Designing a nanobody against EthD

The target is EthD, an ethyl tert-butyl ether degradation protein from Microbacteriaceae. The site spans two helical segments, a short loop and a strand.

Target sequence: MNAGVPTGEVIIAFLNAVEGKEDEFNQWYTEQHLPEVVRLDGILAARRYALPAALRGHLPYSYATIYEIEGSAAEAMQRIHTAEYESHSDALDVSSMLMSPFEPFGVAVLPR

Starting nanobody: QVQLQESGGGLVQAGGSLRLSCAASGTIDYIFSSGWYRQAPGKEREFVAAIIVGGRTNYADSVKGRFTISRDNAKNTVYLQMNSLKPEDTAVYYCAVSLVLSFLEENFAYWGQGTQVTVSS

Structure prediction before any mutation:
Amino acid sequence: MNAGVPTGEVIIAFLNAVEGKEDEFNQWYTEQHLPEVVRLDGILAARRYALPAALRGHLPYSYATIYEIEGSAAEAMQRIHTAEYESHSDALDVSSMLMSPFEPFGVAVLPR
Amino acid sequence: QVQLQESGGGLVQAGGSLRLSCAASGTIDYIFSSGWYRQAPGKEREFVAAIIVGGRTNYADSVKGRFTISRDNAKNTVYLQMNSLKPEDTAVYYCAVSLVLSFLEENFAYWGQGTQVTVSS
């Protein structure tokens, strides 16, 4: 059993906060935005990642989110961006945002 | 494969308006971002405007308030409404699309042939 390893399609997002709004971005995104997103059809889970502090500035983004998808990640990405949300923030830097669906490539490789 | 067909360019007097259109065909199910770039003679190509699925937009500072990008999903067509045109807006305008959700030029994989816009004094 490979519990905890995604077996379907995923969406990977790469994100930055607007300069000077990092605390606002992280609080809104974690506490308000993602809880709304995971209620959309086909979204099984979302997990945030931050670039380690020592590496910030060496890549064009500081944060990532991996969404586990049931069904088509392309369709789920459409739903994420067309849904009506109750919470909103200006702290996400949309100009640098990158999101893409990814499909499974091979089977999960586990220790043992 | 995606093919893009621009239309709507031409000659217009300063202060006038034009509406550019860009129709997409082919494998269009993965178009998440659409945009317009322009290139004047002797200058580098520059960003003008972009729109992602869901309707969020981004504009170059030089065109904010004068240009509006929009998309008709049923026709798979993106538009650029250009108002209050200035001679400095004279350029070849290129439509481009991305198969990922991004506003960054390096992620725009498909480009049209370009349409000339000329704004006379």

All structures and binding effects here come from computation, not experiment. Each design alters the template, meaning the best nanobody so far, in its binding loops, CDR1 to CDR3. Changed residues always belong to the nanobody, and numbering is sequential along each chain.

1. What happens with Gly54Ser in CDR2 and Asn107Leu in CDR3? Gly54 grazes target His81 and Thr82, and Asn107 grazes target Leu98. Predicted affinity holds about level, so neither change is kept. Ser54 settles against His81 and Leu107 against Leu98, but nanobody Leu101 loses its packing with target Met99, perhaps offsetting those gains.

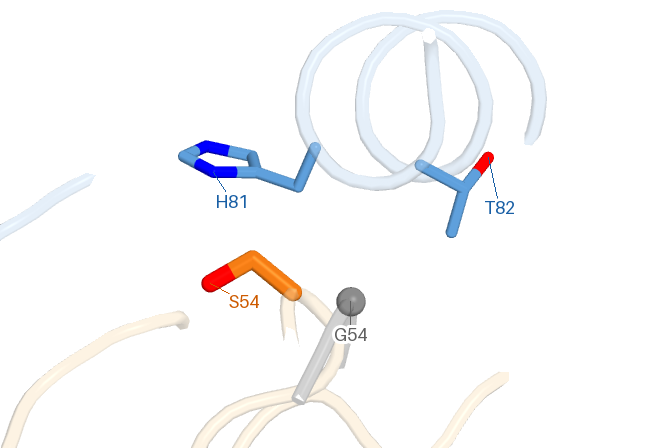
Gly54Ser beside target His81 and Thr82, with the old residue gray, the new orange and the target's blue. The close-ups each come from a single predicted structure, whose polar contacts are dashed; the text goes by what most predictions agree on, which may be fewer bonds.

2. What does Val53Ile do in CDR2, where valine rests on target His81? Predicted affinity increases, and this design becomes the template. Ile53 leans on target Gln78 instead, and nanobody Tyr30 reaches target Glu75 and Gln78. A closer fit along this helix probably outweighs the packing lost between nanobody Leu101 and target Met99.

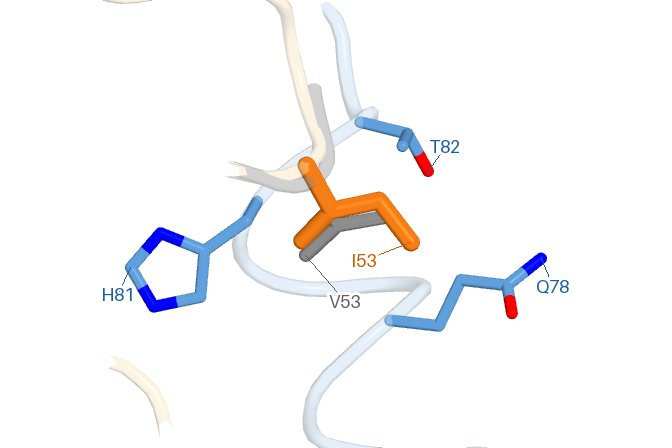
Val53Ile with target Gln78, His81 and Thr82.

3. How do Gly54Pro and Phe103Ala fare? Gly54 skims target His81 and Thr82, while Phe103 in CDR3 covers target Val94 and Ser95. The pair decreases predicted affinity and is dropped. Pro54 meets His81, Ala103 retains only Ser95, and CDR1 leaves target Ala74 as its Tyr30 shifts to His81 and Thr82. Either the missing ring or proline's rigidity could be responsible.

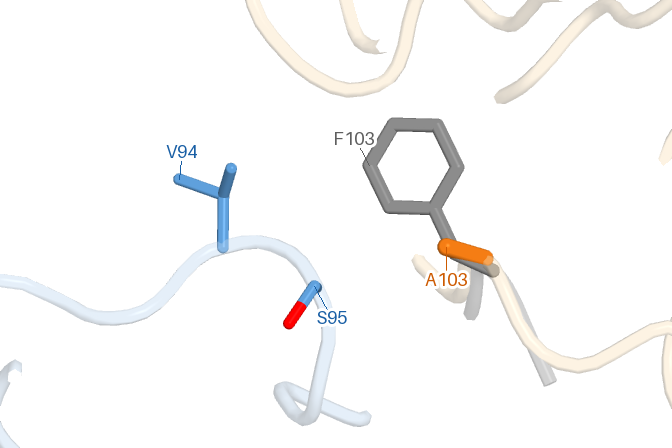
Phe103Ala with target Val94 and Ser95.

4. What about Tyr30Asn in CDR1 with Ile52Met in CDR2? Tyr30 lies across target Ala74, Glu75 and Gln78, and Ile52 brushes target Val94 and Met97. Predicted affinity is essentially unchanged, and the template stays. Asn30 hardly reaches the helix, but Met52 presses on Val94 and Met97, and nanobody Asp29 gains a backbone hydrogen bond to target Gln78. Gains and losses may balance.

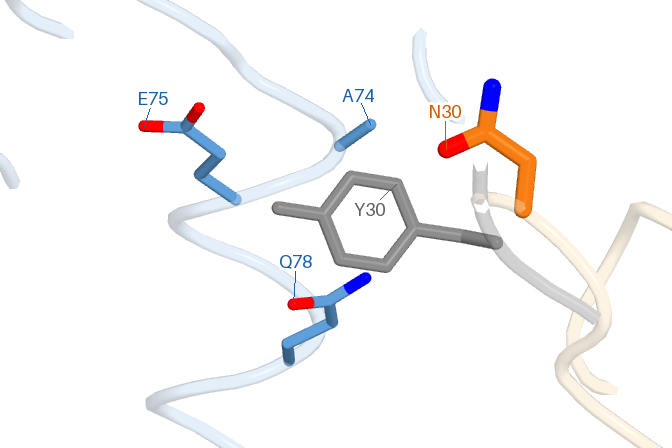
Tyr30Asn with target Ala74, Glu75 and Gln78.

5. What follows from Arg56His in CDR2 and Leu101Asp in CDR3? Arg56 touches target Val94, while Leu101 sits against target His81 and Met97 and shares a backbone hydrogen bond with Met99. Predicted affinity decreases sharply, and both are discarded. No reliable bound structure emerges. Burying a charge near methionines is plausibly costly, though His56 may contribute.

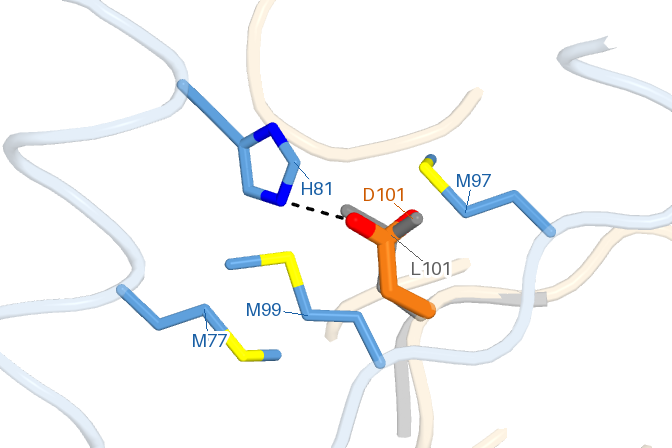
Leu101Asp with target Met77, His81, Met97 and Met99.

6. What if Tyr30Asn comes with Ser102Phe in CDR3? Tyr30 spans target Ala74, Glu75 and Gln78, and Ser102 just reaches target Met97 and Leu98. A large decrease in predicted affinity rules the pair out. The nanobody cannot be placed with confidence. Since design 4 tolerates Asn30, crowding by Phe102 is plausible, but Met52 is also absent here.

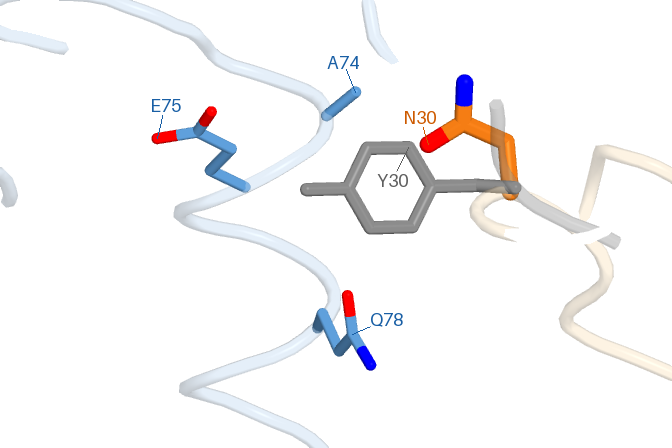
Tyr30Asn near target Ala74, Glu75 and Gln78.

7. How does the template respond to Phe32Val in CDR1 and Leu101Phe? Phe32 contacts target Ala74, Met77 and Gln78, and Leu101 rests on target His81 and Met97. Predicted affinity decreases greatly, so neither stays. Val32 holds only Met77, while Phe101 keeps the backbone bond and adds packing with target Val94 and Met99. Reduced helix coverage or an oversized ring at 101 might explain this.

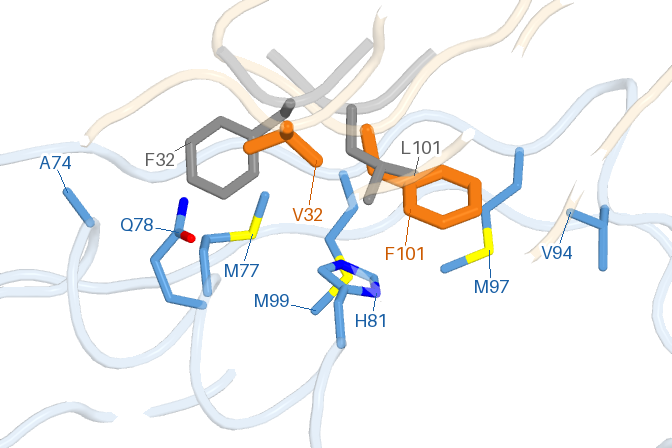
Leu101Phe and Phe32Val with target Ala74, Met77, Gln78, His81, Val94, Met97 and Met99.

8. What comes of pairing Gly54Ser with Arg56Tyr? Gly54 lightly touches target His81 and Thr82, and Arg56 lies on target Val94. Together they increase predicted affinity and enter the template. Ser54 and its neighbor Ile53 now sit against His81, while Tyr56 keeps Val94. An aromatic ring may suit that nonpolar side chain better than arginine does, although neither change is tested alone.

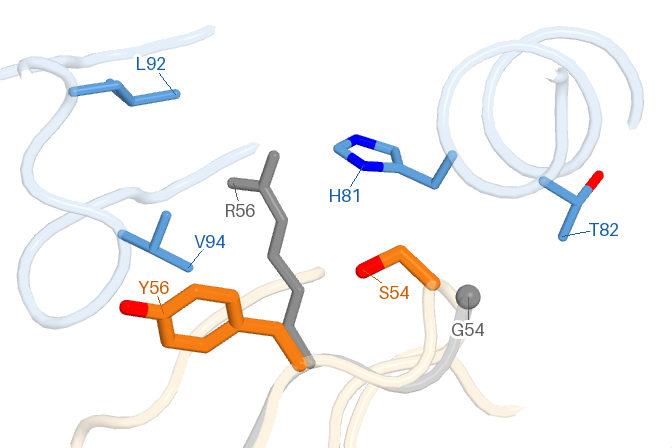
Arg56Tyr and Gly54Ser with target His81, Thr82, Leu92 and Val94.

9. Does Ser102Thr matter, where serine skirts target Met97 and Leu98? Predicted affinity stays about the same, and the template keeps serine. Thr102 is just as peripheral, suggesting that its extra methyl group fits but adds little.

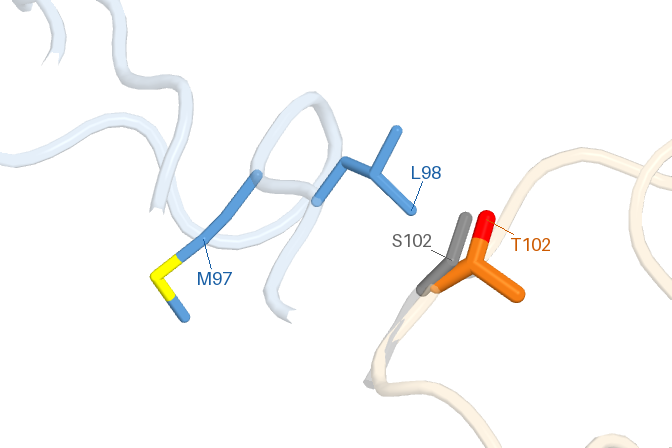
Ser102Thr with target Met97 and Leu98.

10. What do Leu104Asn and Asn107Leu bring to CDR3? Leu104 grazes target Tyr61 and Ser95, as Asn107 does target Leu98. Predicted affinity increases, and both are carried forward. Asn104 has no lasting contact and Leu107 only brushes Leu98, so the contacts do not explain the gain.

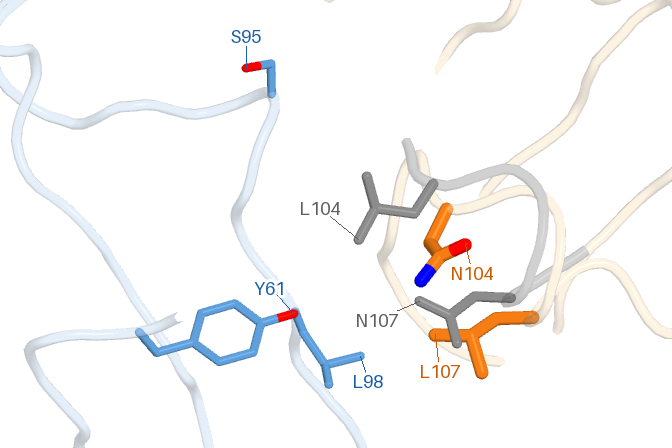
Leu104Asn and Asn107Leu with target Tyr61, Ser95 and Leu98.

11. What is the effect of Leu101Met? Leucine nestles against target His81 and Met97, its backbone bonded to target Met99. Predicted affinity decreases, so leucine stays. Met101 preserves these contacts and adds packing with Met99, but nanobody Tyr30 loses target Glu75 and Gln78. That loss, or the cost of ordering a more flexible side chain, may be why.

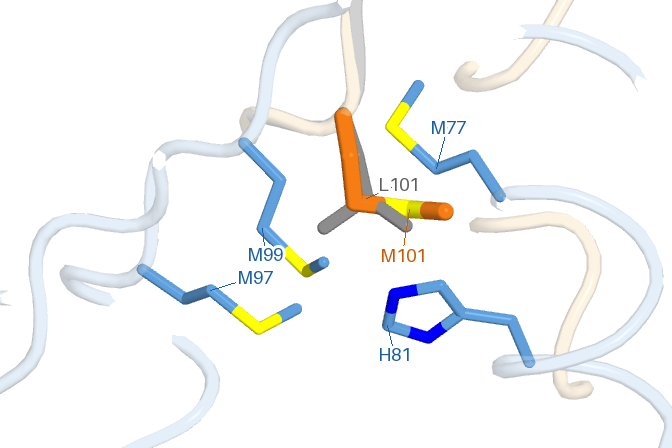
Leu101Met with target Met77, His81, Met97 and Met99.

12. How does Asn58Leu in CDR2 fare alongside Ser102Thr? Asn58 has no stable target contact, and Ser102 skims target Met97 and Leu98. An increase in predicted affinity makes this the template. Leu58 reaches target Ser95, nanobody Leu107 closes on Leu98, and Thr102 remains marginal. Because Ser102Thr alone is neutral in design 9, Leu58 probably supplies the gain by widening the interface.

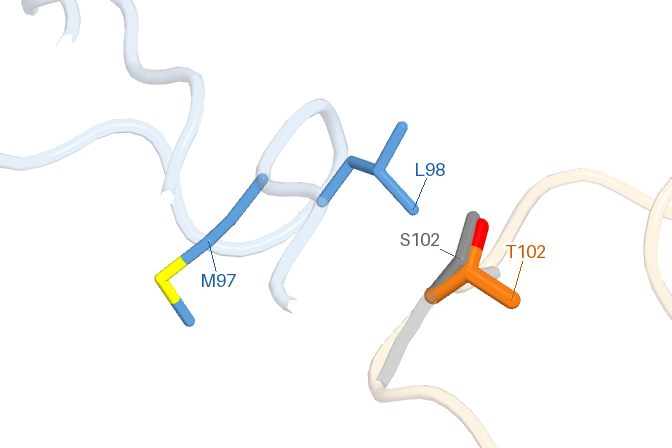
Ser102Thr beside target Met97 and Leu98.

13. What about Phe32Met with Thr102His? Phe32 covers target Ala74, Met77 and Gln78, while Thr102 brushes target Met97 and Leu98. Predicted affinity decreases, and the template stands. Met32 retains only Met77, His102 stays peripheral, and nanobody Leu107 loosens from Leu98. As in design 7, losing the broad ring may hurt, though the second change clouds the cause.

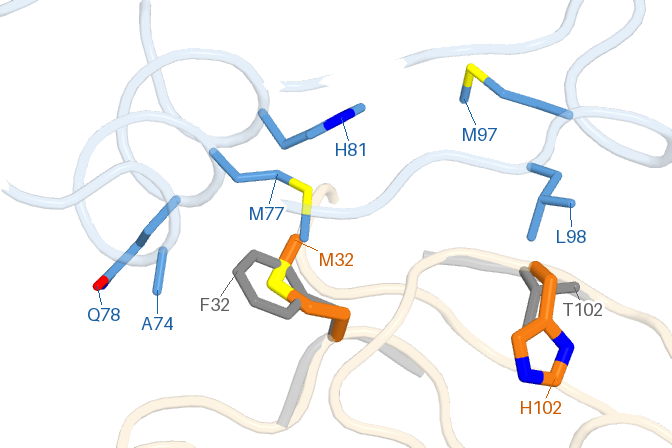
Phe32Met and Thr102His with target Ala74, Met77, Gln78, His81, Met97 and Leu98.

14. Where do Tyr30Met and Leu107Gly lead? Tyr30 lies along target Ala74, Glu75 and Gln78, and Leu107 against target Leu98. Predicted affinity decreases steeply, and both are set aside. Met30 touches the same residues as tyrosine, whereas Gly107 loses contact. Uncovering Leu98 and loosening CDR3 could account for this, but tyrosine's ring may matter too.

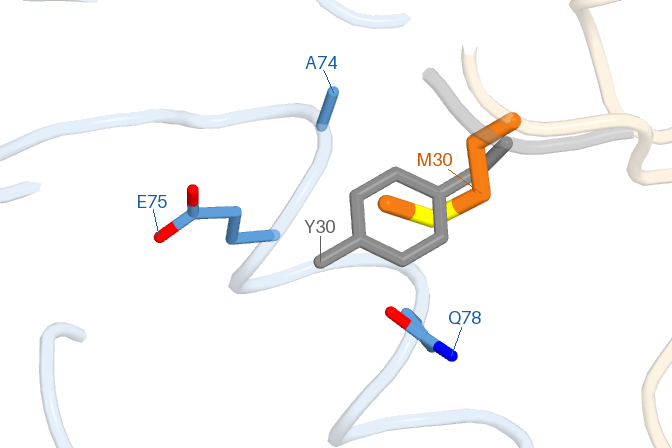
Tyr30Met with target Ala74, Glu75 and Gln78.

15. What results from Tyr56Met plus Val100Gln in CDR3? Tyr56 rests on target Val94, and Val100 on target Ser100. The combination decreases predicted affinity and is not retained. Met56 keeps Val94, while Gln100 touches target Leu98 and hydrogen-bonds to Ser100. These added contacts do not explain the decline, though stripping water from glutamine may cost more than its bond repays.

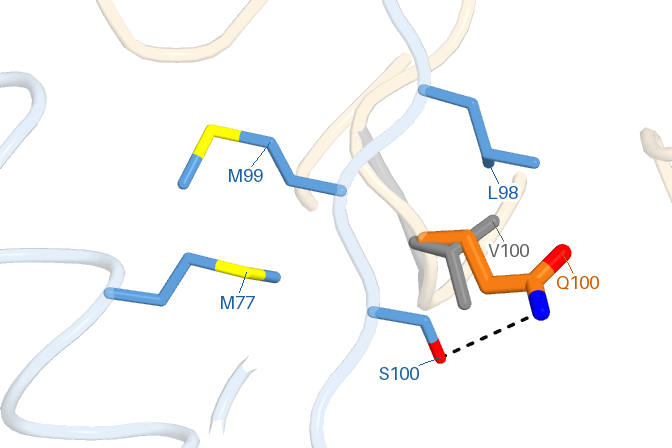
Val100Gln with target Met77, Leu98, Met99 and Ser100.

16. What does Leu58Gly do, where leucine meets target Ser95? Predicted affinity decreases, and leucine remains. Gly58 makes no lasting contact, which supports a packing role for leucine, although glycine may also loosen the backbone.

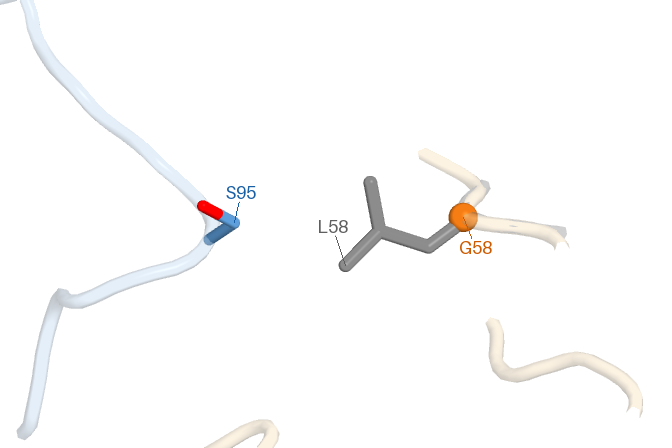
Leu58Gly with target Ser95.

17. Does Ile52Val make a difference, where isoleucine grazes target Val94? It decreases predicted affinity, so the template is unchanged. The shorter Val52 has no persistent target contact. Isoleucine's extra carbon may fill a small gap or support neighboring CDR2 residues.

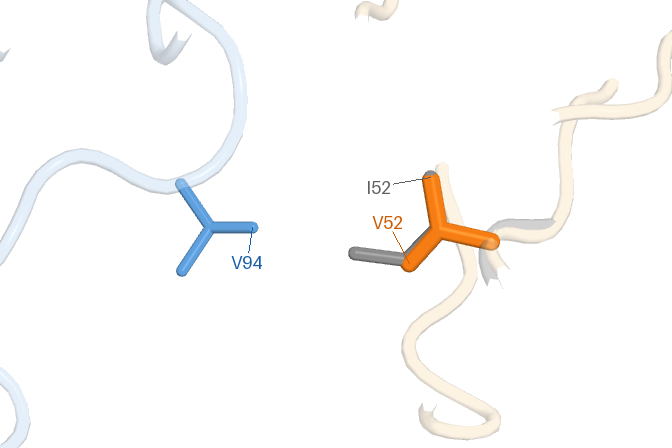
Ile52Val with target Val94.

Design 12 is the best overall, with a confidently modelled interface and predicted affinity far above the start. It carries Val53Ile, Gly54Ser, Arg56Tyr, Asn58Leu, Ser102Thr, Leu104Asn and Asn107Leu.

Its sequence: QVQLQESGGGLVQAGGSLRLSCAASGTIDYIFSSGWYRQAPGKEREFVAAIIISGYTLYADSVKGRFTISRDNAKNTVYLQMNSLKPEDTAVYYCAVSLVLTFNEELFAYWGQGTQVTVSS

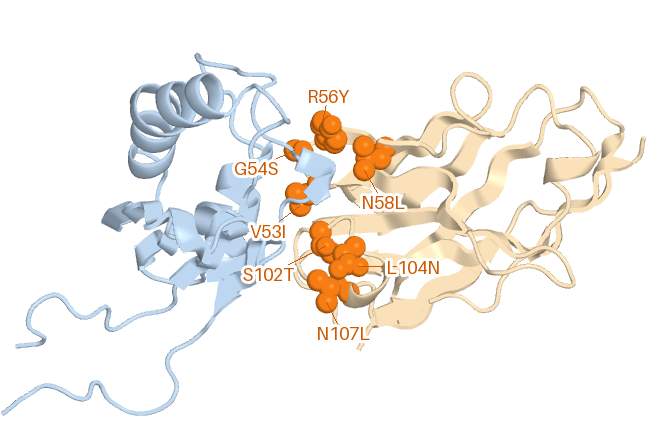
The final complex, with EthD pale blue, the nanobody pale orange and side chains that differ from the start as orange spheres.

What does EthD want from a binder? The predictions favor broad packing by uncharged, mostly nonpolar side chains. Along the target helix from Ala74 to His81, that means aromatic Tyr30 and Phe32, branched Ile53 and small Ser54 on the nanobody. Over target Val94 and Ser95, it means the rings of Tyr56 and Phe103, with aliphatic Leu58 and Ile52 alongside. At the target strand, nanobody Leu101 bonds backbone to backbone with Met99, while nonpolar Val100 and Leu107 cover target Ser100 and Leu98. Nanobody position 102 accepts serine or threonine, and 104 can be polar.

The predictions disfavor methionine at nanobody position 101, valine at 52 and glycine at 58. With less certainty, because the changes come in pairs, they also argue against a charge or ring at 101, bulk at 102, proline at 54, glutamine at 100, glycine at 107, and removing the rings at 32, 56 or 103. Extra contacts alone do not ensure higher predicted affinity, especially when coverage of the target helix shrinks.